Client: The target is a DUF427 domain-containing protein from Paracoccaceae: MASDIRIRKVPGRWVVRSDGAVLAETADALELEEDTLAPIILFPREDVAMAFLDAEGREDRALGTTQHFALVDASTTTPAVAWSVETPHADAARLAGHIAFDMRKVTVERL

The starting binder is a nanobody: EVQLVESGGGLVQAGGSLRLSCVASGILVRDYDFAWYRQPPGNERDWVATIQGSRKYYADSVKGRFTVSRDNAKNTLYLQMNSLEPEDTATYYCWDIDHKIWGQGTLVTVSS

Backbone model:
């Protein structure tokens, strides 16, 4: 079932950090707005340090089949840090190849 | 005003190749983002590929076999389909992400 969504390209350089480490940096970020939910900033997968992310579950969501990722460092694993829409429905087609991060668990900021 | 017209579909044997075209009018393809979707018989439309600036993304099922591209001089998007399998049988649609416009679709049938 489709949600009322808006996906737009956002200006500036954006970065994702965890404990000082940079997990992602891009000048090509997207903003996803779903209904009344807080906006989500997404990063092209090519601009994400995917080596720090382990795939954990997939589920069918309104936007399409969604892959979830855990953040893995030398001593800890933090579940559900990131996700991507692997098979986007038409209204979410621009999200293909992008990674979203849970801002409660990592810092997402515009530089 | 904005129109997309797909062509190039047809019947092809497994292992074959086919190039689909999506000719745009009313806009310049170089300025916008596009995707290809396909609808297998009796199923919903499935995402195939997205072209977004210079970035190209593919569904796992077609990665390495399909290539999306654009020819700005001809105002056309292409989907090159190689190593076709019967599971690729579907109506293929071009999708203008920015204007939310579908083309009419072009049928691809892959026989075994």
């Amino acid at each position: 079932m489709a949600s009322d969504i808006r996906i737009r390209k956002v200006p500036g350089r954006w970065v994702v950090r965890s404990d000082g480490a940079v997990l992602a940096e891009t000048a090509d970020a997207l903003e996803l707005e779903e209904d009344t939910l807080a906006p989500i900033i997404l990063f092209p997968r090519e601009d994400v340090a995917m080596a720090f992310l382990d795939a954990e579950g997939r589920e069918d969501r309104a936007l399409g089949t969604t892959q979830h990722f855990a953040l893995v460092d030398a001593s800890t694993t933090t579940p559900a840090v990131a996700w991507s829409v692997e098979t986007p429905h038409a209204d979410a087609a621009r999200l293909a190849g992008h990674i979203a991060f849970d801002m409660r668990k990592v810092t997402v900021e515009r530089l | 005003e904005v129109q997309l017209v797909e062509s190039g579909g047809g019947l092809v044997q497994a292992g074959g190749s086919l190039r689909l075209s999506c000719v745009a009018s009313g806009i310049l393809v170089r300025d916008y983002d596009f995707a290809w979707y396909r609808q297998p018989p009796g199923n919903e439309r499935d995402w195939v590929a997205t072209i977004q600036g210079s970035r190209k993304y593919y569904a796992d099922s077609v990665k390495g076999r399909f290539t999306v591209s654009r020819d700005n001089a001809k105002n056309t998007l292409y989907l090159q389909m190689n190593s076709l399998e019967p599971e690729d049988t579907a109506t293929y649609y071009c999708w203008d992400i920015d204007h939310k416009i579908w083309g009419q679709g072009t049928l691809v049938t892959v026989s075994s």

How does it sit?

Consultant: Structures and binding effects here, however plausible, are computed rather than measured. Numbering is sequential along each chain. The binder's D33 and D98 form salt bridges with target R94, and D33 also reaches target K9. Binder R55 meets an acidic patch of target D28, E46 and D47. Framework residues Y37, W47 and W102, with W95 of CDR3, cover much of the target's stretch from E86 to A96. Each step is compared with the reference, the best design so far.

Client: What does H99S do in CDR3?

Consultant: Predicted affinity falls sharply, and the variant cannot be placed reliably. Binder H99 has no lasting contact with the target, so no lost interaction explains this.

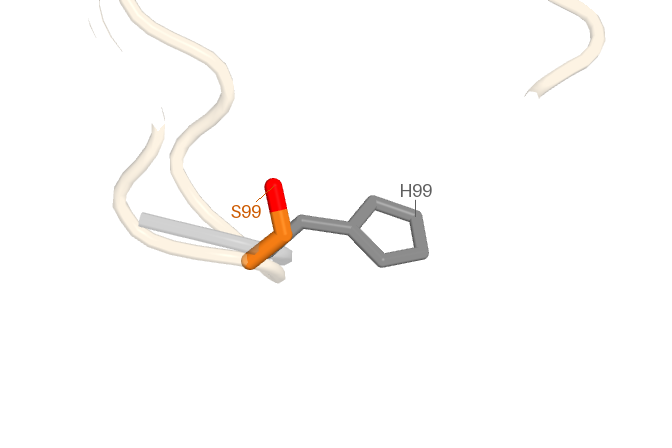
H99S laid onto the earlier pose, with the old side chain gray, the new one orange, and no target residue (blue in close-ups) near enough to draw. In every panel, a dashed line is a polar contact in that particular model; only those that persist from model to model count as bonds in the text.

Client: And Y57V, in CDR2?

Consultant: That gives a large predicted gain and becomes the reference. Tyrosine hydrogen-bonds to target E46 and lies against E46, A96, G97 and H98. Valine keeps only A96 and G97, and binder R55 loses its bridge to target D47. These losses do not account for the gain.

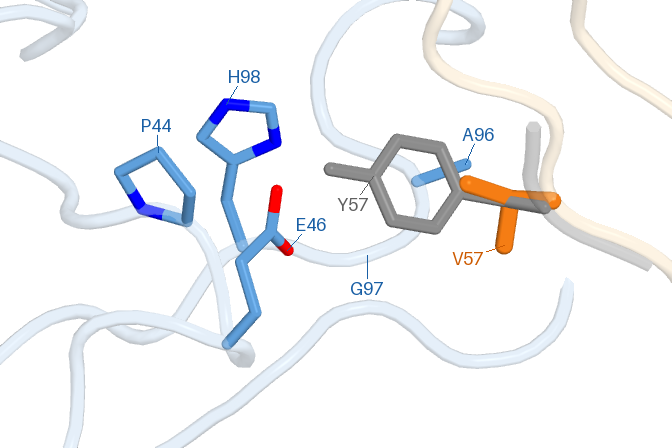
Y57V with target P44, E46, A96, G97 and H98.

Client: What about D33P with R55N?

Consultant: The pair is computed to be strongly unfavorable, leaving no dependable pose. It removes the charges that pair binder position 33, in CDR1, with target R94, and position 55, in CDR2, with target E46. Either loss could be responsible.

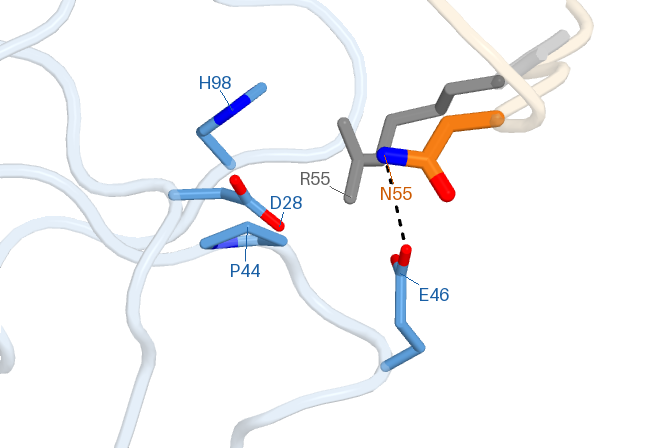
R55N with target D28, P44, E46 and H98.

Client: How does V29I fare?

Consultant: Predicted affinity is essentially unchanged, so the reference stays. Neither side chain at this CDR1 position steadily touches the target, though binder W47 loses contact with target E86.

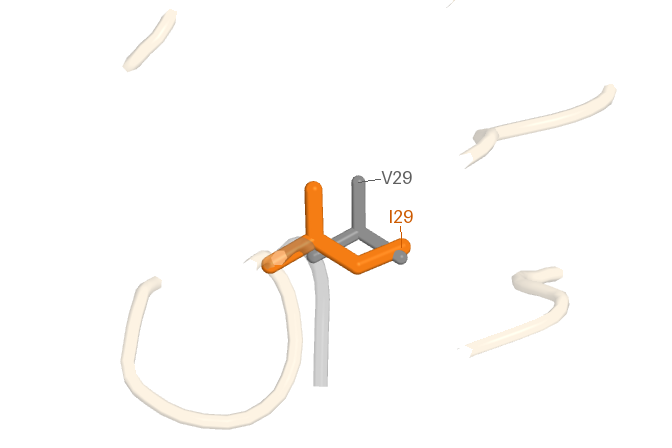
V29I, with no target residue close enough to draw.

Client: And W95Y together with I97Q?

Consultant: Predicted affinity decreases greatly, and the pose becomes uncertain. In CDR3, W95 rests on target A90 and hydrogen-bonds to its backbone, while I97 lies against target A93 and R94. A smaller ring and a polar amide may cover this surface poorly, but their effects cannot be separated.

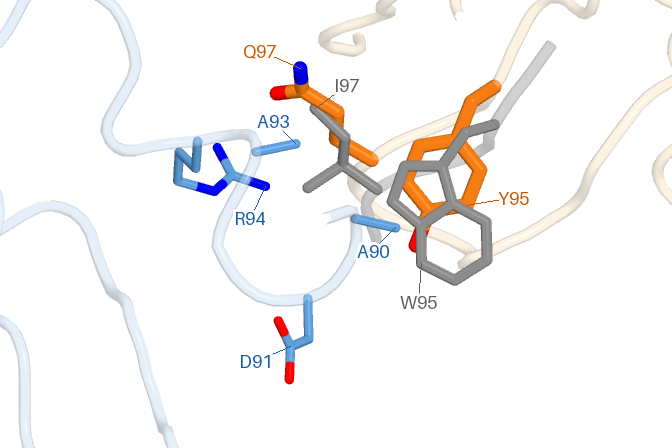
W95Y and I97Q with target A90, D91, A93 and R94.

Client: What happens with D98N?

Consultant: It brings a large predicted loss, with no reliable placement. Asparagine has nearly the shape of aspartate but no charge, which suggests that the salt bridge from this CDR3 position to target R94 matters.

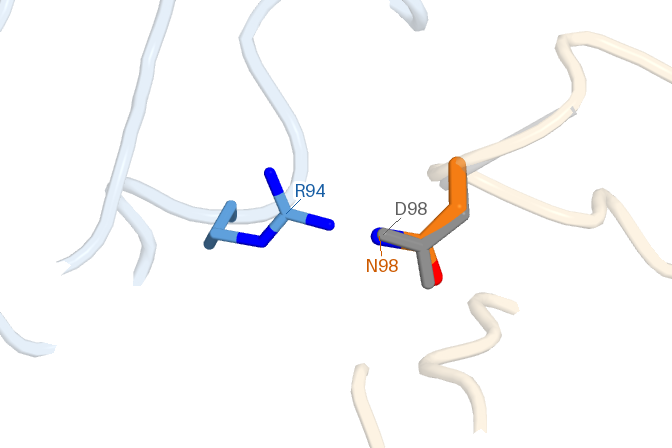
D98N laid onto the earlier pose, with target R94.

Client: And D33H?

Consultant: Predicted affinity drops steeply, again without a trustworthy pose. A mostly neutral histidine cannot replace aspartate's salt bridge to target R94, the likely cause.

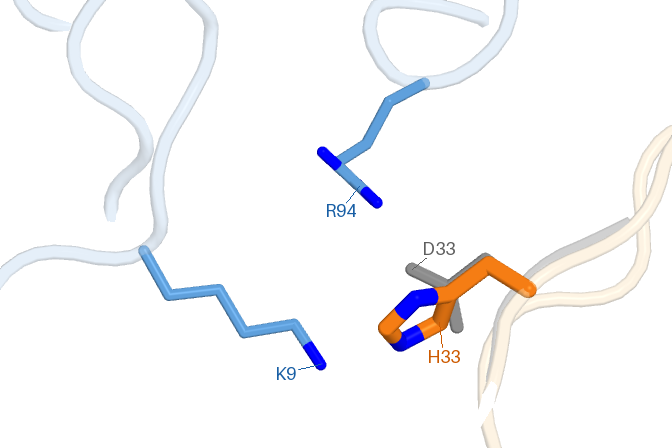
D33H laid onto the earlier pose, with target K9 and R94.

Client: What does T50F do in CDR2?

Consultant: It is computed to be very unfavorable. Threonine hydrogen-bonds to the backbone of target A93, whereas phenylalanine only leans on A93, R94 and A96. Binder R55 gains a hydrogen bond to the target's G97 backbone, but binder Q52 leaves R94. The ring probably crowds a site suited to a small hydroxyl.

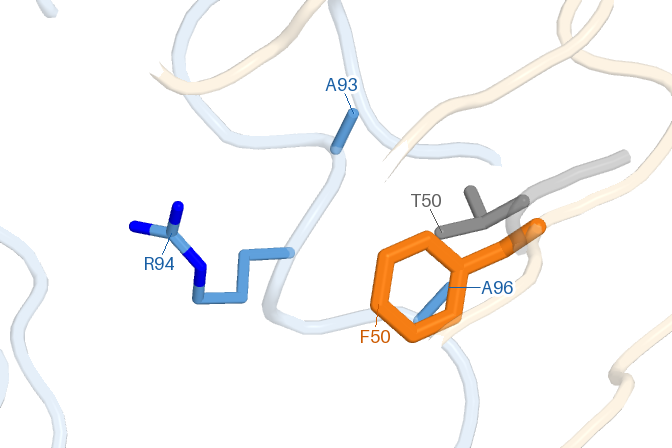
T50F with target A93, R94 and A96.

Client: How about Q52K, in the same loop?

Consultant: Predicted affinity falls a long way. Glutamine rests against target R94, and lysine reaches L30 and H98 as well. A positive charge beside that arginine plausibly costs more than the added contact returns.

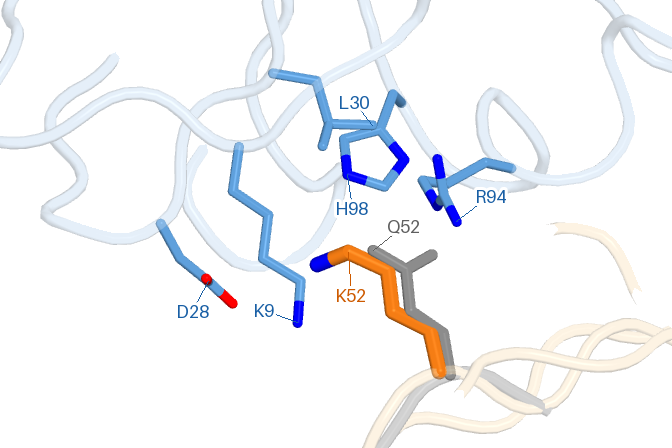
Q52K with target K9, D28, L30, R94 and H98.

Client: And Y32D with Q52V?

Consultant: Predicted affinity increases, and both edits enter the reference. Position 32, in CDR1, makes no steady target contact either way, and valine lies against target R94 as glutamine does. The contacts do not show which edit helps.

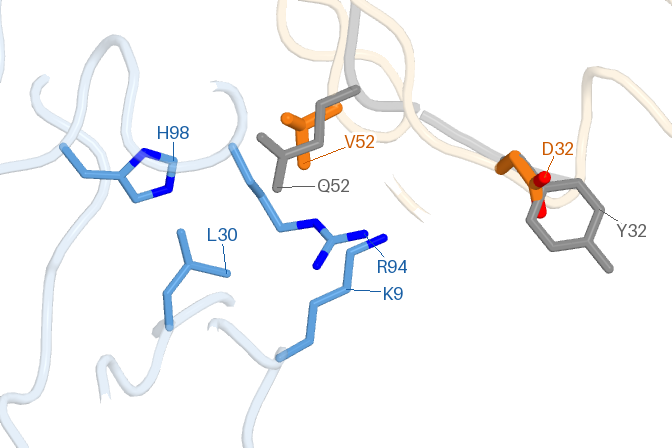
Q52V and Y32D with target K9, L30, R94 and H98.

Client: What comes of R55E?

Consultant: A large predicted loss follows. In this reference, arginine bridges to target D28, E46 and D47 and touches P44. Glutamate gives up those bridges and puts a negative charge near D28, so repulsion probably adds to the cost. A new contact between binder D33 and target R94 does not compensate.

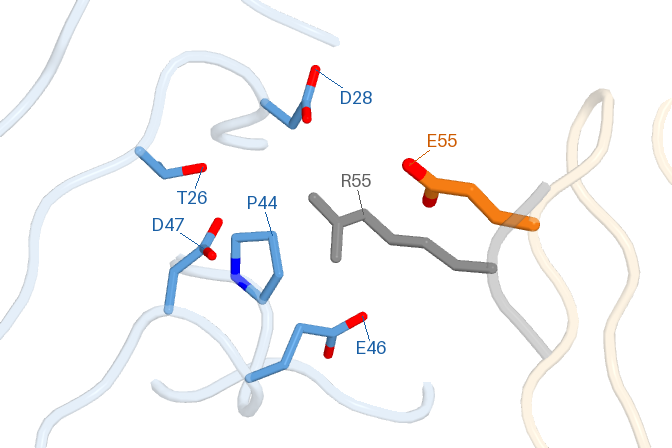
R55E with target T26, D28, P44, E46 and D47.

Client: What about D32Y with V52N?

Consultant: Predicted affinity holds about level, and the reference stands. Asparagine keeps the contact with target R94 and adds a hydrogen bond to its backbone, while position 32 still has no steady partner. Apparently neither D32 nor V52 is indispensable.

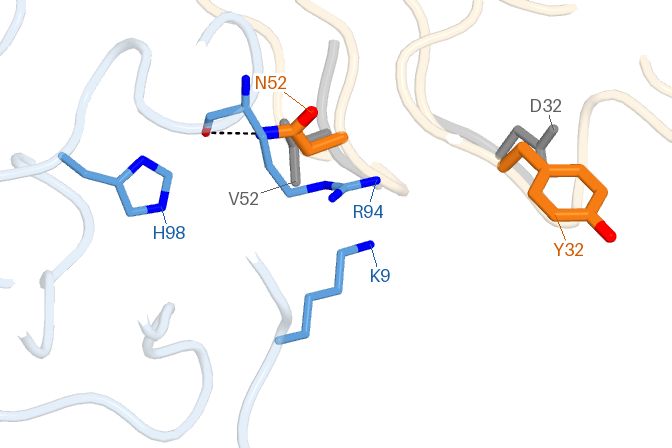
V52N and D32Y with target K9, R94 and H98.

Client: And H99S on this reference?

Consultant: This time it is computed to be neutral, and it is not kept. Neither residue steadily touches the target. The earlier loss therefore seems to depend on the surrounding design, or on uncertainty in the prediction.

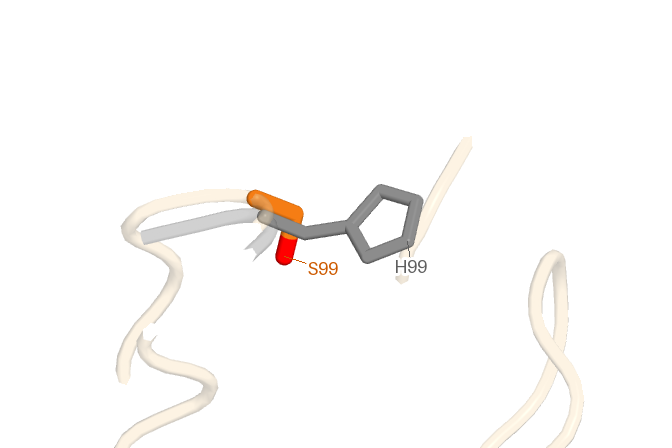
H99S, with no target residue within drawing range.

Client: How does V57L turn out?

Consultant: Predicted affinity decreases sharply. Leucine touches target A96 and G97 just as valine does. Its different branching may fit less well, but the contacts leave the result unexplained.

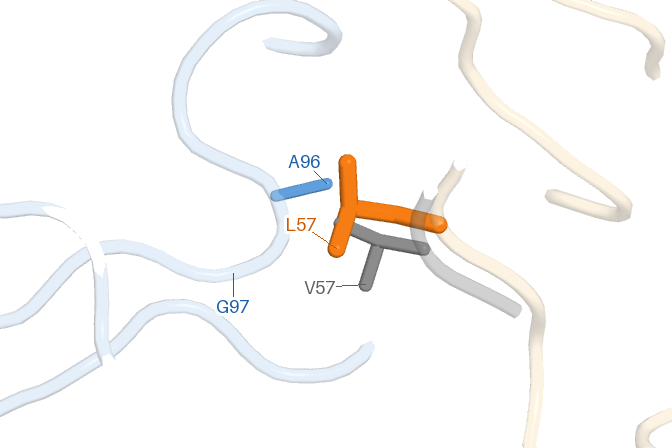
V57L with target A96 and G97.

Client: What about D33Y?

Consultant: That is computed to be strongly unfavorable. Aspartate bridges to target K9 and R94, whereas tyrosine only hydrogen-bonds to R94 and lies against it. Binder V52 and D98 also lose their hold on R94, so the neutral, bulky ring seems to disturb the whole cluster.

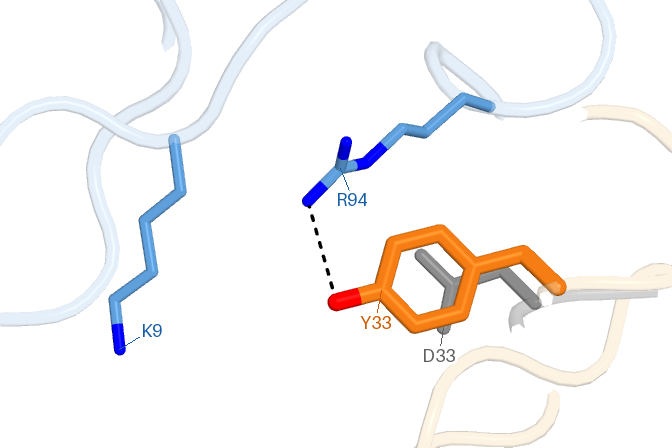
D33Y with target K9 and R94.

Client: And D33E with I97F?

Consultant: The predicted loss is large, and no convincing pose emerges. Glutamate keeps the charge that pairs with target K9 and R94 but is longer, and phenylalanine is bulkier than the isoleucine against target A93 and R94. Either could spoil the fit.

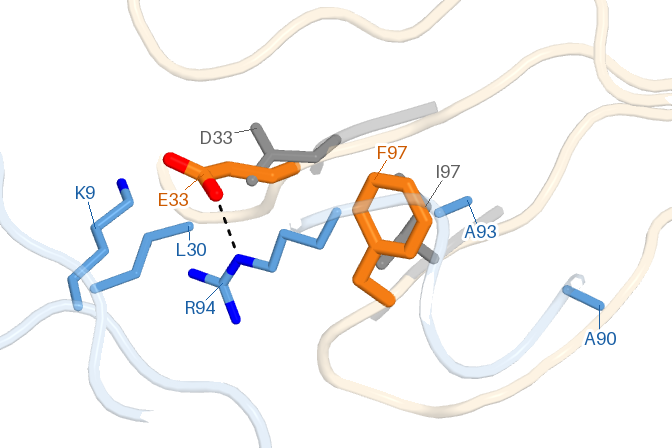
D33E and I97F with target K9, L30, A90, A93 and R94.

Client: What does D98T do?

Consultant: Predicted affinity falls. The salt bridge to target R94 becomes a hydrogen bond. Binder D33 also loses target K9, Y37 loses target A93, V52 loses R94, and binder D60 comes near the like-charged target E86. As with asparagine, a neutral group appears to be an inadequate substitute.

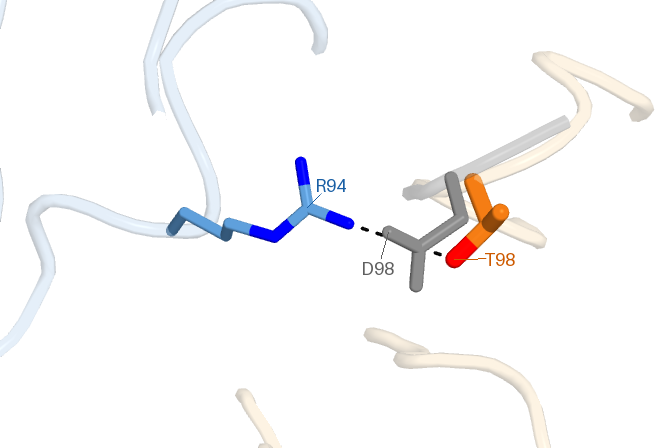
D98T with target R94.

Client: And V57Y?

Consultant: Predicted affinity rises, making this the reference. Tyrosine keeps target A96 and G97, regains H98, and again touches and hydrogen-bonds to E46, which may explain the gain. Yet the opposite edit gives a large predicted gain before positions 32 and 52 change, so the preference may depend on context.

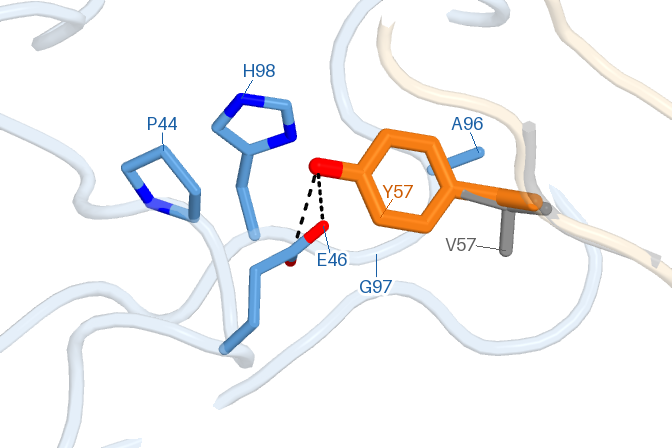
V57Y with target P44, E46, A96, G97 and H98.

Client: Which design is best overall?

Consultant: The one from that step: EVQLVESGGGLVQAGGSLRLSCVASGILVRDDDFAWYRQPPGNERDWVATIVGSRKYYADSVKGRFTVSRDNAKNTLYLQMNSLEPEDTATYYCWDIDHKIWGQGTLVTVSS

It differs from the start only by Y32D and Q52V. Its predicted affinity is much higher, and its interface is modelled with confidence.

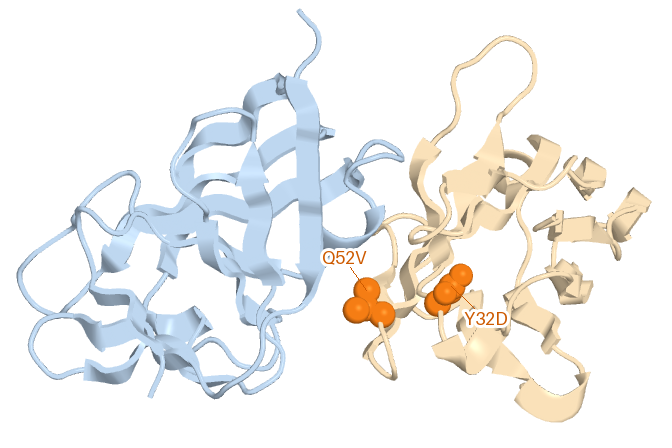
The final complex, with the target pale blue, the binder pale orange, and side chains that differ from the start as orange spheres.

Client: So what does this target want from a binder?

Consultant: The predictions favor matching its two charged patches: aspartates at binder positions 33 and 98 for target R94, with D33 also serving K9, and arginine at 55 for target D28, E46 and D47.

Around target R94, they favor a small hydrogen-bonding T50 and an uncharged residue such as valine or asparagine at 52. They also support keeping W95 and I97, though these are only changed alongside other edits. Binder Y37, W47 and W102 cover the target's P88 to A96 region but are untested. Position 57 suits tyrosine or valine, depending on context.

The edits to avoid are removing the charge at 33 or 98, reversing it at 55, and placing phenylalanine at 50, lysine at 52 or leucine at 57. Touching more of the target does not by itself raise predicted affinity.